# Mutating a nanobody against Dehalococcoides mccartyi acylphosphatase

The target was acylphosphatase from Dehalococcoides mccartyi.

Target sequence: MHCLRAIVKGKVQGVYFRDFTRTQATRLGLCGYAKNLANGAEVEVVAEGDKDALLEFLDLLRSGPPRAEVKDVETSWETATANYSDFRIKH

Starting nanobody, numbered sequentially along the chain: QLQLVESGGGLVQAGGSMRLSCAASGSISRYIMGWHRQAPGKQRELVAAIDNGSPLYDDSVKGRFTISRDNTKNTVYLQMNSLKVEDTAVYYCARGFGSDGESRYWGQGTQVTVSS

The two are predicted to dock like this:
Amino acid sequence: MHCLRAIVKGKVQGVYFRDFTRTQATRLGLCGYAKNLANGAEVEVVAEGDKDALLEFLDLLRSGPPRAEVKDVETSWETATANYSDFRIKH
Amino acid sequence: QLQLVESGGGLVQAGGSMRLSCAASGSISRYIMGWHRQAPGKQRELVAAIDNGSPLYDDSVKGRFTISRDNTKNTVYLQMNSLKVEDTAVYYCARGFGSDGESRYWGQGTQVTVSS
């Protein structure tokens, strides 16, 4: 089990990005969260699960939902904490 | 349509080194690139993946293999050091990691054989 931490940058708030992220994470069996950051231009995503699923998930984050404009995704691979039981939107 | 062509495989003795290359017929700059391998009788498994952040390695190769990319040449590399017999497999280059055929492309593979 691995942990992906990603900061998704661009036009990514107010475009259903966190809903898109939860939908894809849930389909892939990943746990964690997506949270809008205070700067208005970034979404923090933490996902834990199988490494193959996490790579597919990262590919989806780079694409984003139709109205999003993802300019960059900064990633860090970490040891999973097993602290999440589902994938949630954090406010 | 994107084509991925692997090269650099062959026969090597255990403890040796080998470098694989994957040439893409189109841009790879916006994509996660990866190397997978399939040993006889086993499922294809991820070896390494790289984006514009830190690379990800399977635990069995961490510290021995290094993935890198040159986006200006649309090429991905896998440097394999301290090779073991269990590294024997067909190695496949991949662009993308989606589950549908439109989001993931595979090369035809290159054979790596590690003899004791």

Every structure and outcome described here was predicted, and none rests on a measurement.

## Step 1: D58E

The CDR2 mutation D58E was predicted to impair binding relative to the starting design, which remained the baseline. The aspartate had rested against target K51 and formed a salt bridge with it, whereas the variant could not be placed reliably on the target. Glutamate keeps the charge but adds a methylene, so the pairing probably depended on reach as well as charge.

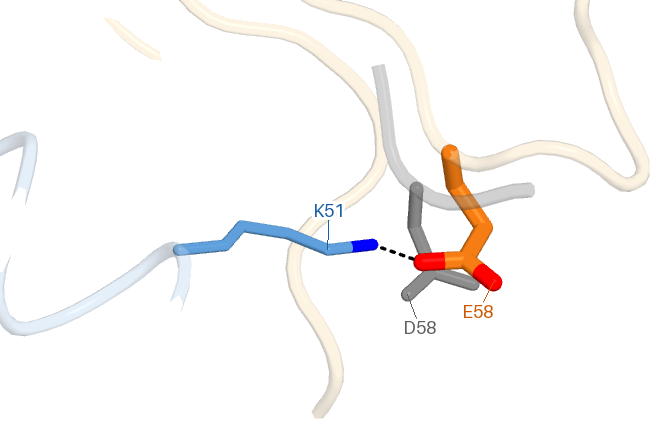
Binder mutation D58E beside target K51, with the old side chain in gray, the new one in orange and the target in blue. The close-ups each come from a single predicted structure, whose polar contacts are dashed; the text counts only contacts that most of the models share.

## Step 2: L56V

Predicted affinity was lower with L56V, also in CDR2. The leucine had lain against target L55 and W77, and with valine the binding mode became uncertain. The shorter, β-branched side chain may have fitted this hydrophobic surface less well.

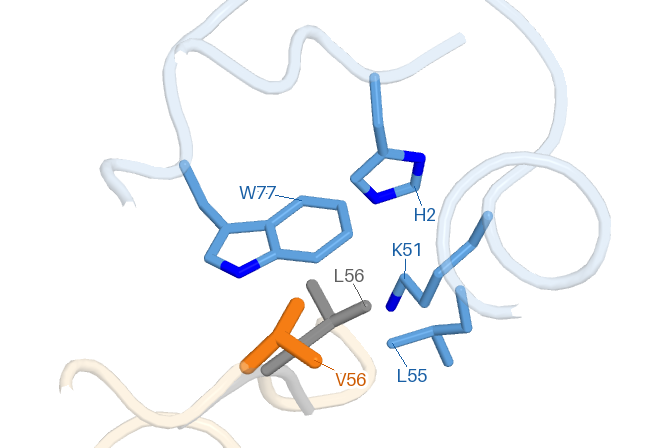
Binder mutation L56V with target H2, K51, L55 and W77.

## Step 3: I32K/G98K

The pair I32K/G98K reduced predicted binding. In CDR1, I32 had packed against target L58 and D59, while G98 in CDR3 only grazed target E56 and D59. Lysines might seem suited to those carboxylates, but no well-defined complex emerged. Placing a charge beside a target leucine was one plausible cost, although this step did not separate the mutations.

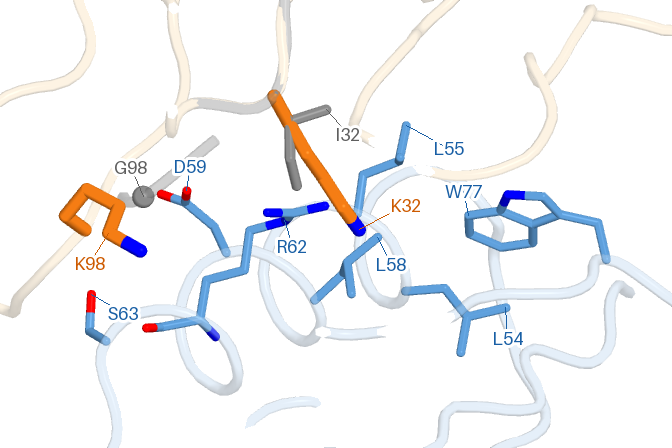
Binder mutations I32K/G98K, laid onto the baseline pose, near target L55, L58, D59 and R62.

## Step 4: I32V

I32V was predicted to impair binding. It trimmed a methyl group from the side chain that had met target L58 and D59, and left the nanobody's placement in doubt. Hydrophobic character alone was apparently insufficient here, and the full shape of isoleucine seemed to matter.

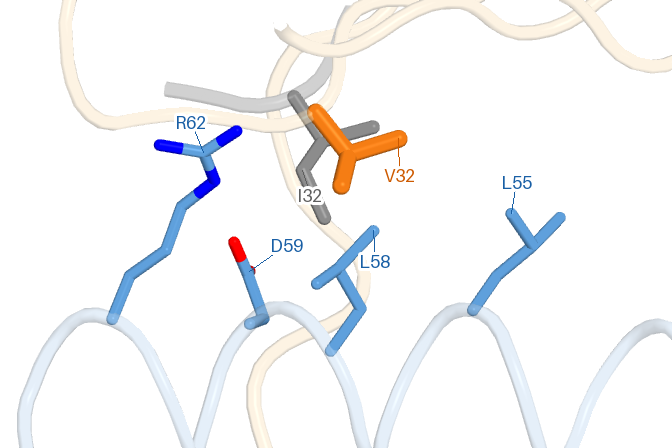
Binder mutation I32V with target L55, L58, D59 and R62.

## Step 5: L56Y

With L56Y, predicted binding was reduced. An aromatic ring could in principle have taken over the leucine's packing against target L55 and W77, but the model offered no dependable arrangement. Taken with the valine result, this suggested a site that suited leucine's size and shape.

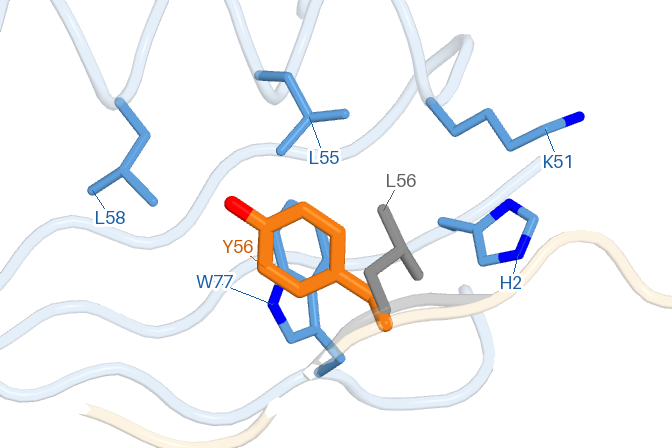
Binder mutation L56Y, superimposed on the baseline pose, with target H2, K51, L55, L58 and W77.

## Step 6: G96H

G96H, in CDR3, left predicted binding essentially unchanged and was not kept. The glycine had brushed target D59, and the histidine made similarly slight contact with target L55. Binder I32 lost its packing against target D59, and binder F97 lost its backbone hydrogen bond to the same residue. The contacts did not explain why these losses were tolerated.

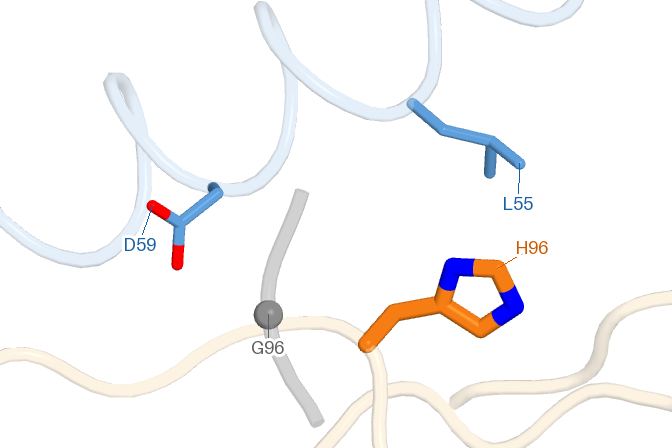
Binder mutation G96H with target L55 and D59.

## Step 7: A49K/S99R

Predicted affinity was lower for A49K/S99R. Binder A49 had sat against target L55, and binder S99 had hydrogen-bonded to target E56; the variant had no trustworthy placement. A long, charged lysine may have been hard to accommodate where a methyl group met a leucine, but the arginine could also have contributed.

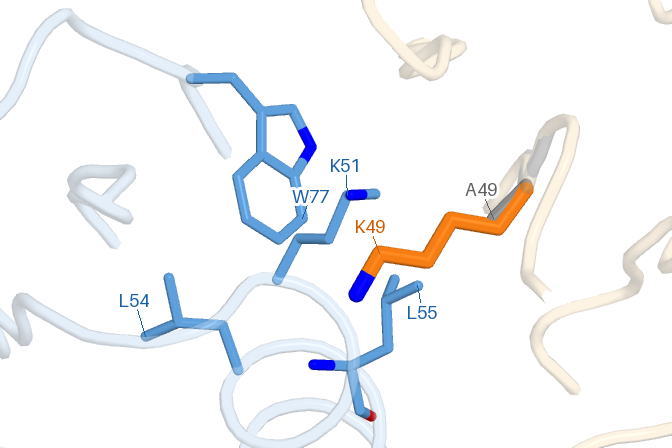
Binder mutation A49K, laid onto the baseline pose, with target K51, L54, L55 and W77.

## Step 8: S99G

S99G was predicted to improve binding and became the new baseline. The serine's hydrogen bond to target E56 gave way to one between the glycine backbone and target D59. Glycine allows backbone angles that other residues disfavor, which may have let CDR3 settle against this acidic part of the target helix.

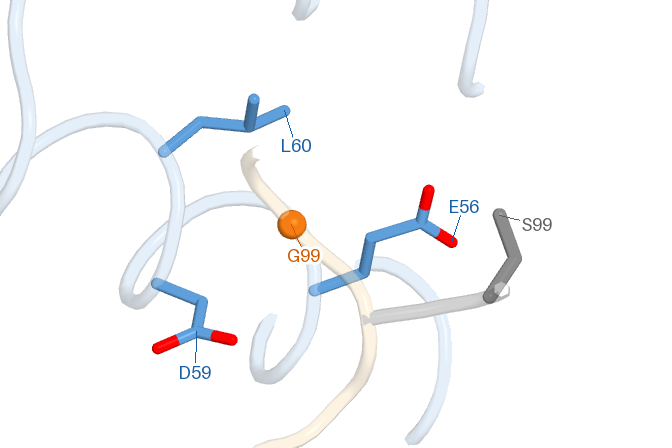
Binder mutation S99G, with the old binder laid onto the new pose, near target E56, D59 and L60.

## Step 9: S54V/G99Q

On the new baseline, S54V/G99Q sharply reduced predicted binding. Both binder residues had made backbone hydrogen bonds, S54 to target W77 and G99 to target D59, and the variant gave no convincing complex. A side chain can disturb such bonds by shifting the loop's preferred shape, and either mutation might have done so.

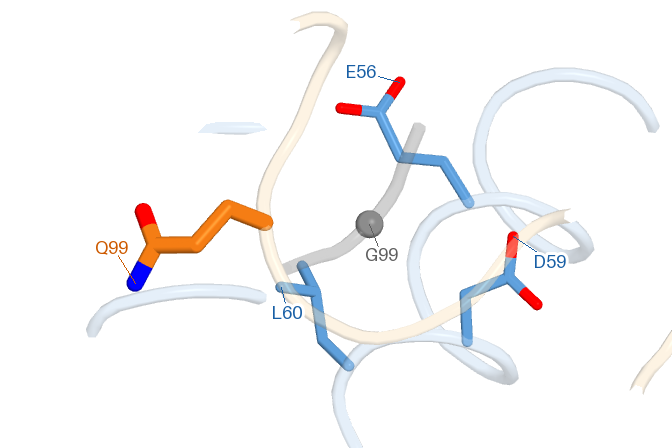
Binder mutation G99Q with target E56, D59 and L60.

## Step 10: I32K

Made on its own, I32K gave much lower predicted affinity. The isoleucine had packed against target L58 and D59, and with lysine the binding mode was unresolved. Any attraction to the aspartate apparently failed to repay the loss of a well-fitted hydrophobic side chain.

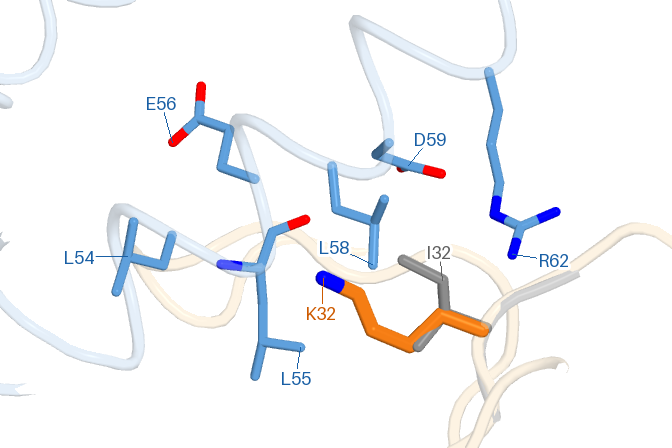
Binder mutation I32K, superimposed on the baseline pose, near target L55, L58, D59 and R62.

## Step 11: N52S

Predicted binding was about the same with N52S, so the baseline stood. This CDR2 asparagine had hydrogen-bonded to target R62 and D72, while serine bonded to the backbone of target V73. One small polar side chain seemed able to stand in for another by finding a different partner.

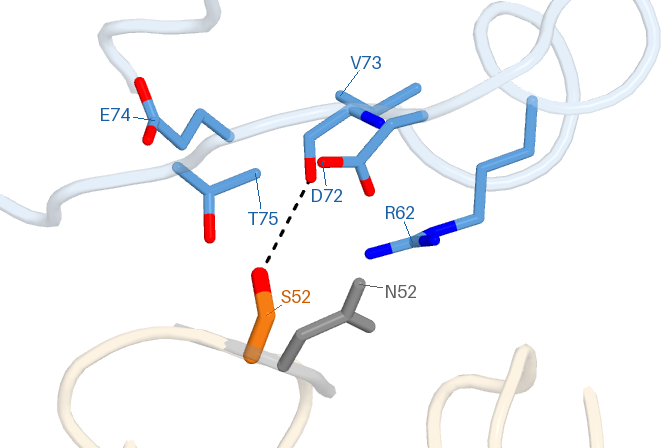
Binder mutation N52S with target R62, D72, V73, E74 and T75.

## Step 12: G53D

G53D made little difference to predicted binding and was not carried forward. The glycine had only skimmed target T75, and the aspartate found no consistent partner. Nearby, binder N52 traded its hydrogen bond to target D72 for one to the backbone of target V73, and binder S54 lost its backbone bond to target W77. This CDR2 turn appeared to tolerate some rearrangement.

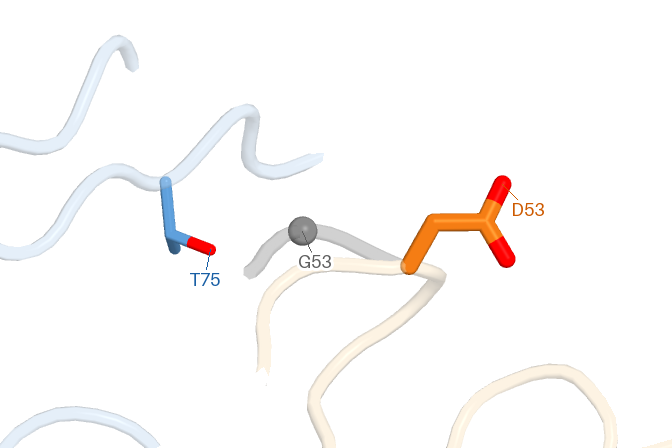
Binder mutation G53D with target T75.

## Step 13: D51W/S54W

D51W/S54W was predicted to impair binding. Binder D51 had formed a salt bridge with target R62 and a hydrogen bond to target T75, while the backbone of binder S54 bonded to target W77. The variant's orientation was too uncertain to assign new contacts. Either indole, or both together, may have been too bulky for this part of CDR2.

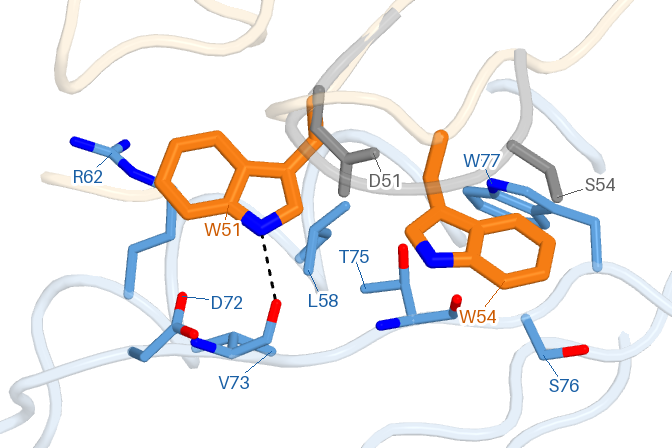
Binder mutations D51W/S54W near target L58, R62, V73, T75 and W77.

## Step 14: D58N

Predicted affinity was far lower with D58N. Asparagine is close to aspartate in size but cannot form the salt bridge with target K51, and the nanobody no longer took up a clear position. Together with D58E, this suggested that both the negative charge and the short side chain mattered.

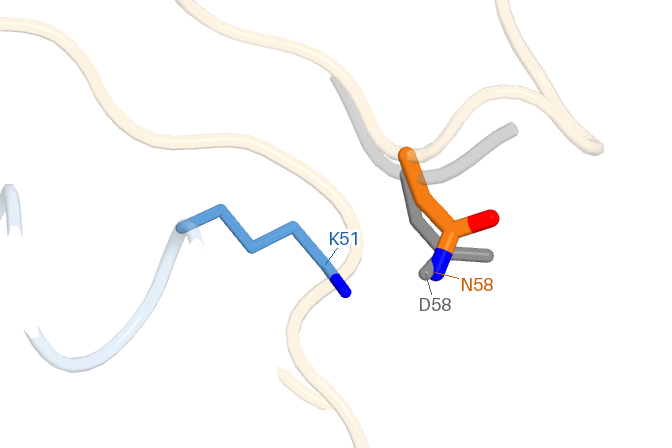
Binder mutation D58N beside target K51.

## Step 15: G96N/F97N

G96N/F97N was predicted to impair binding severely. Binder F97 had covered target L55 and made a backbone hydrogen bond to target D59, which binder G96 touched only lightly. No reliable complex was obtained for the variant. Since position 96 had tolerated histidine, losing the phenyl ring was the likelier cause, though neither asparagine was tested alone.

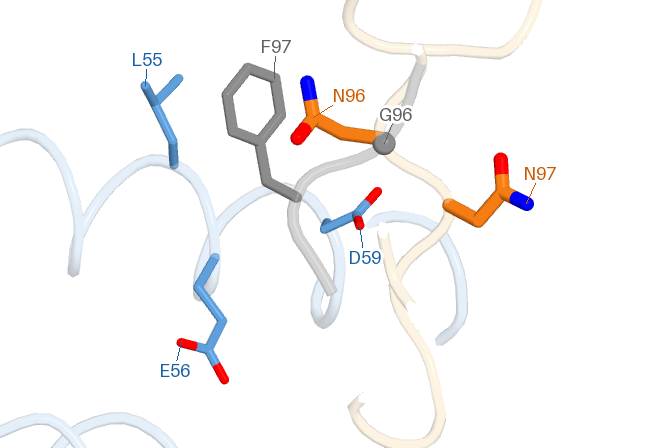
Binder mutations G96N/F97N, laid onto the baseline pose, with target L55, E56 and D59.

## Step 16: G98V

G98V reduced predicted binding. The glycine backbone had hydrogen-bonded to target D59, whereas valine merely grazed target E56, and neighboring binder G99 lost its own backbone bond to target D59. A β-branched residue probably disfavored the loop shape that presented this stretch of backbone to the aspartate.

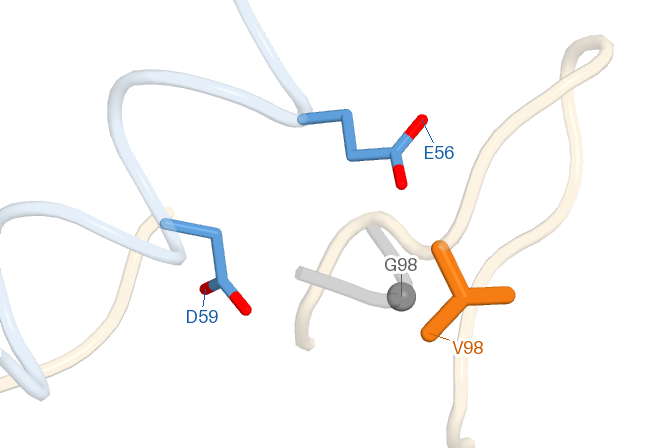
Binder mutation G98V with target E56 and D59.

## Step 17: D51L/S54Q

Predicted binding was greatly improved by D51L/S54Q, and both mutations joined S99G in the baseline. Binder position 51 gave up its salt bridge with target R62 and its hydrogen bond to target T75, and the leucine instead packed against target L58, R62 and V73. Where binder S54 had bonded to target W77, Q54 made a backbone-to-backbone hydrogen bond with target T75 and leaned on target S76.

Elsewhere, binder Y31 gained packing against target R62, and the backbone of binder N52 gained hydrogen bonds to target T75. Burying nonpolar surface between the target's helix and strand may have been worth more than the salt bridge, whose charges are costly to desolvate. The gain, however, could only be assigned to the pair.

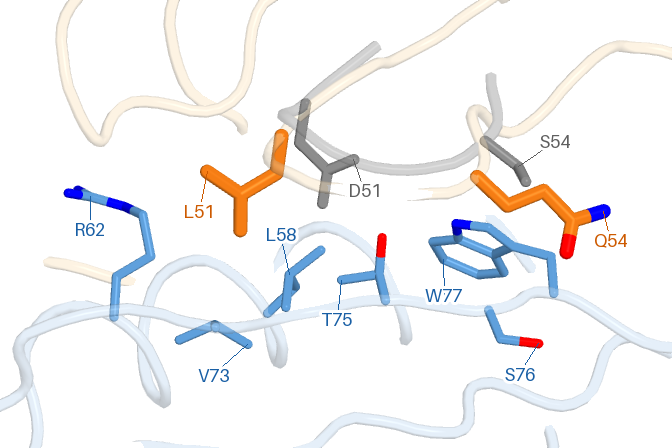
Binder mutations D51L/S54Q with target L58, R62, V73, T75, S76 and W77.

## Step 18: A49L/G99N

With A49L/G99N, predicted affinity was much lower. Binder A49 had contacted target L55, and the G99 backbone had bonded to target D59; the variant could not be positioned with any certainty. Leucine may have crowded the helix, or asparagine may have reshaped CDR3. As in step 7, the two positions changed together, so their effects remained entangled.

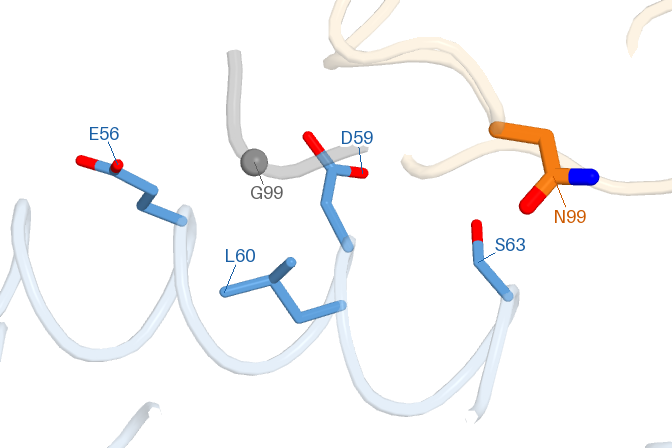
Binder mutation G99N, superimposed on the baseline pose, with target E56, D59, L60 and S63.

## Step 19: L51F

L51F gave higher predicted affinity and was kept. Phenylalanine retained the leucine's packing against target L58, R62 and V73 and extended it to T75. Binder N52 and Q54 lost their backbone hydrogen bonds to target T75, while N52 gained a bond to the backbone of target V73 and binder L56 reached target H2. The flat ring probably filled this site more completely. Tryptophan in step 13 may have been too large, or may have been undermined by the accompanying S54W.

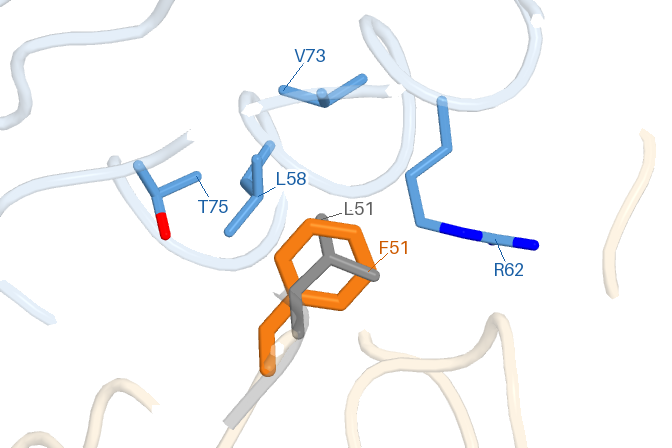
Binder mutation L51F with target L58, R62, V73 and T75.

## The final design

The best design carried D51F/S54Q/S99G. Its predicted binding was greatly improved over the start, and its interface was modelled with confidence.

Final sequence: QLQLVESGGGLVQAGGSMRLSCAASGSISRYIMGWHRQAPGKQRELVAAIFNGQPLYDDSVKGRFTISRDNTKNTVYLQMNSLKVEDTAVYYCARGFGGDGESRYWGQGTQVTVSS

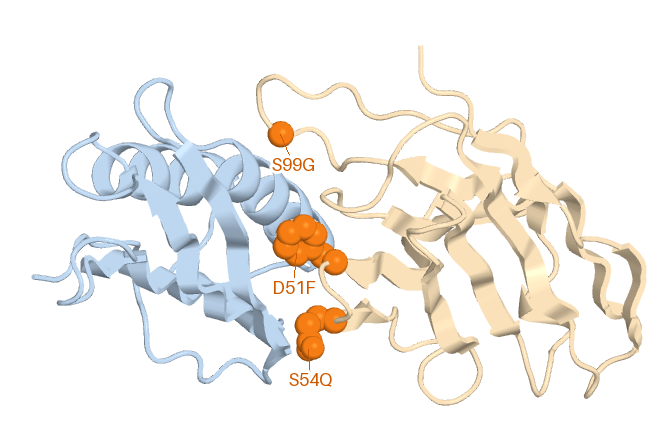
The whole final complex, with the target in pale blue, the binder in pale orange and the side chains that differ from the start as orange spheres.

## What this target wants from a binder

The predictions favored closely fitted hydrophobic side chains over target L55 and L58 and the neighboring strand. Binder I32, L46, A49, L56 and F97 gathered around target L55, while position 51 did best with phenylalanine, spanning target L58, R62, V73 and T75. Valine or lysine at binder position 32 and valine or tyrosine at 56 were disfavored. Keeping A49 small and F97 aromatic also looked prudent, though that evidence came only from paired mutations, as did the case against tryptophans at 51 and 54.

Around this core, the predictions favored aspartate at binder position 58 to pair with target K51, and rewarded neither a longer acid nor a neutral amide. They also favored glycines at binder positions 98 and 99, where the CDR3 backbone hydrogen-bonded to target D59 and added side chains were best avoided. Binder positions 52, 53 and 96 were more forgiving, each accepting a substitution with little change in predicted binding.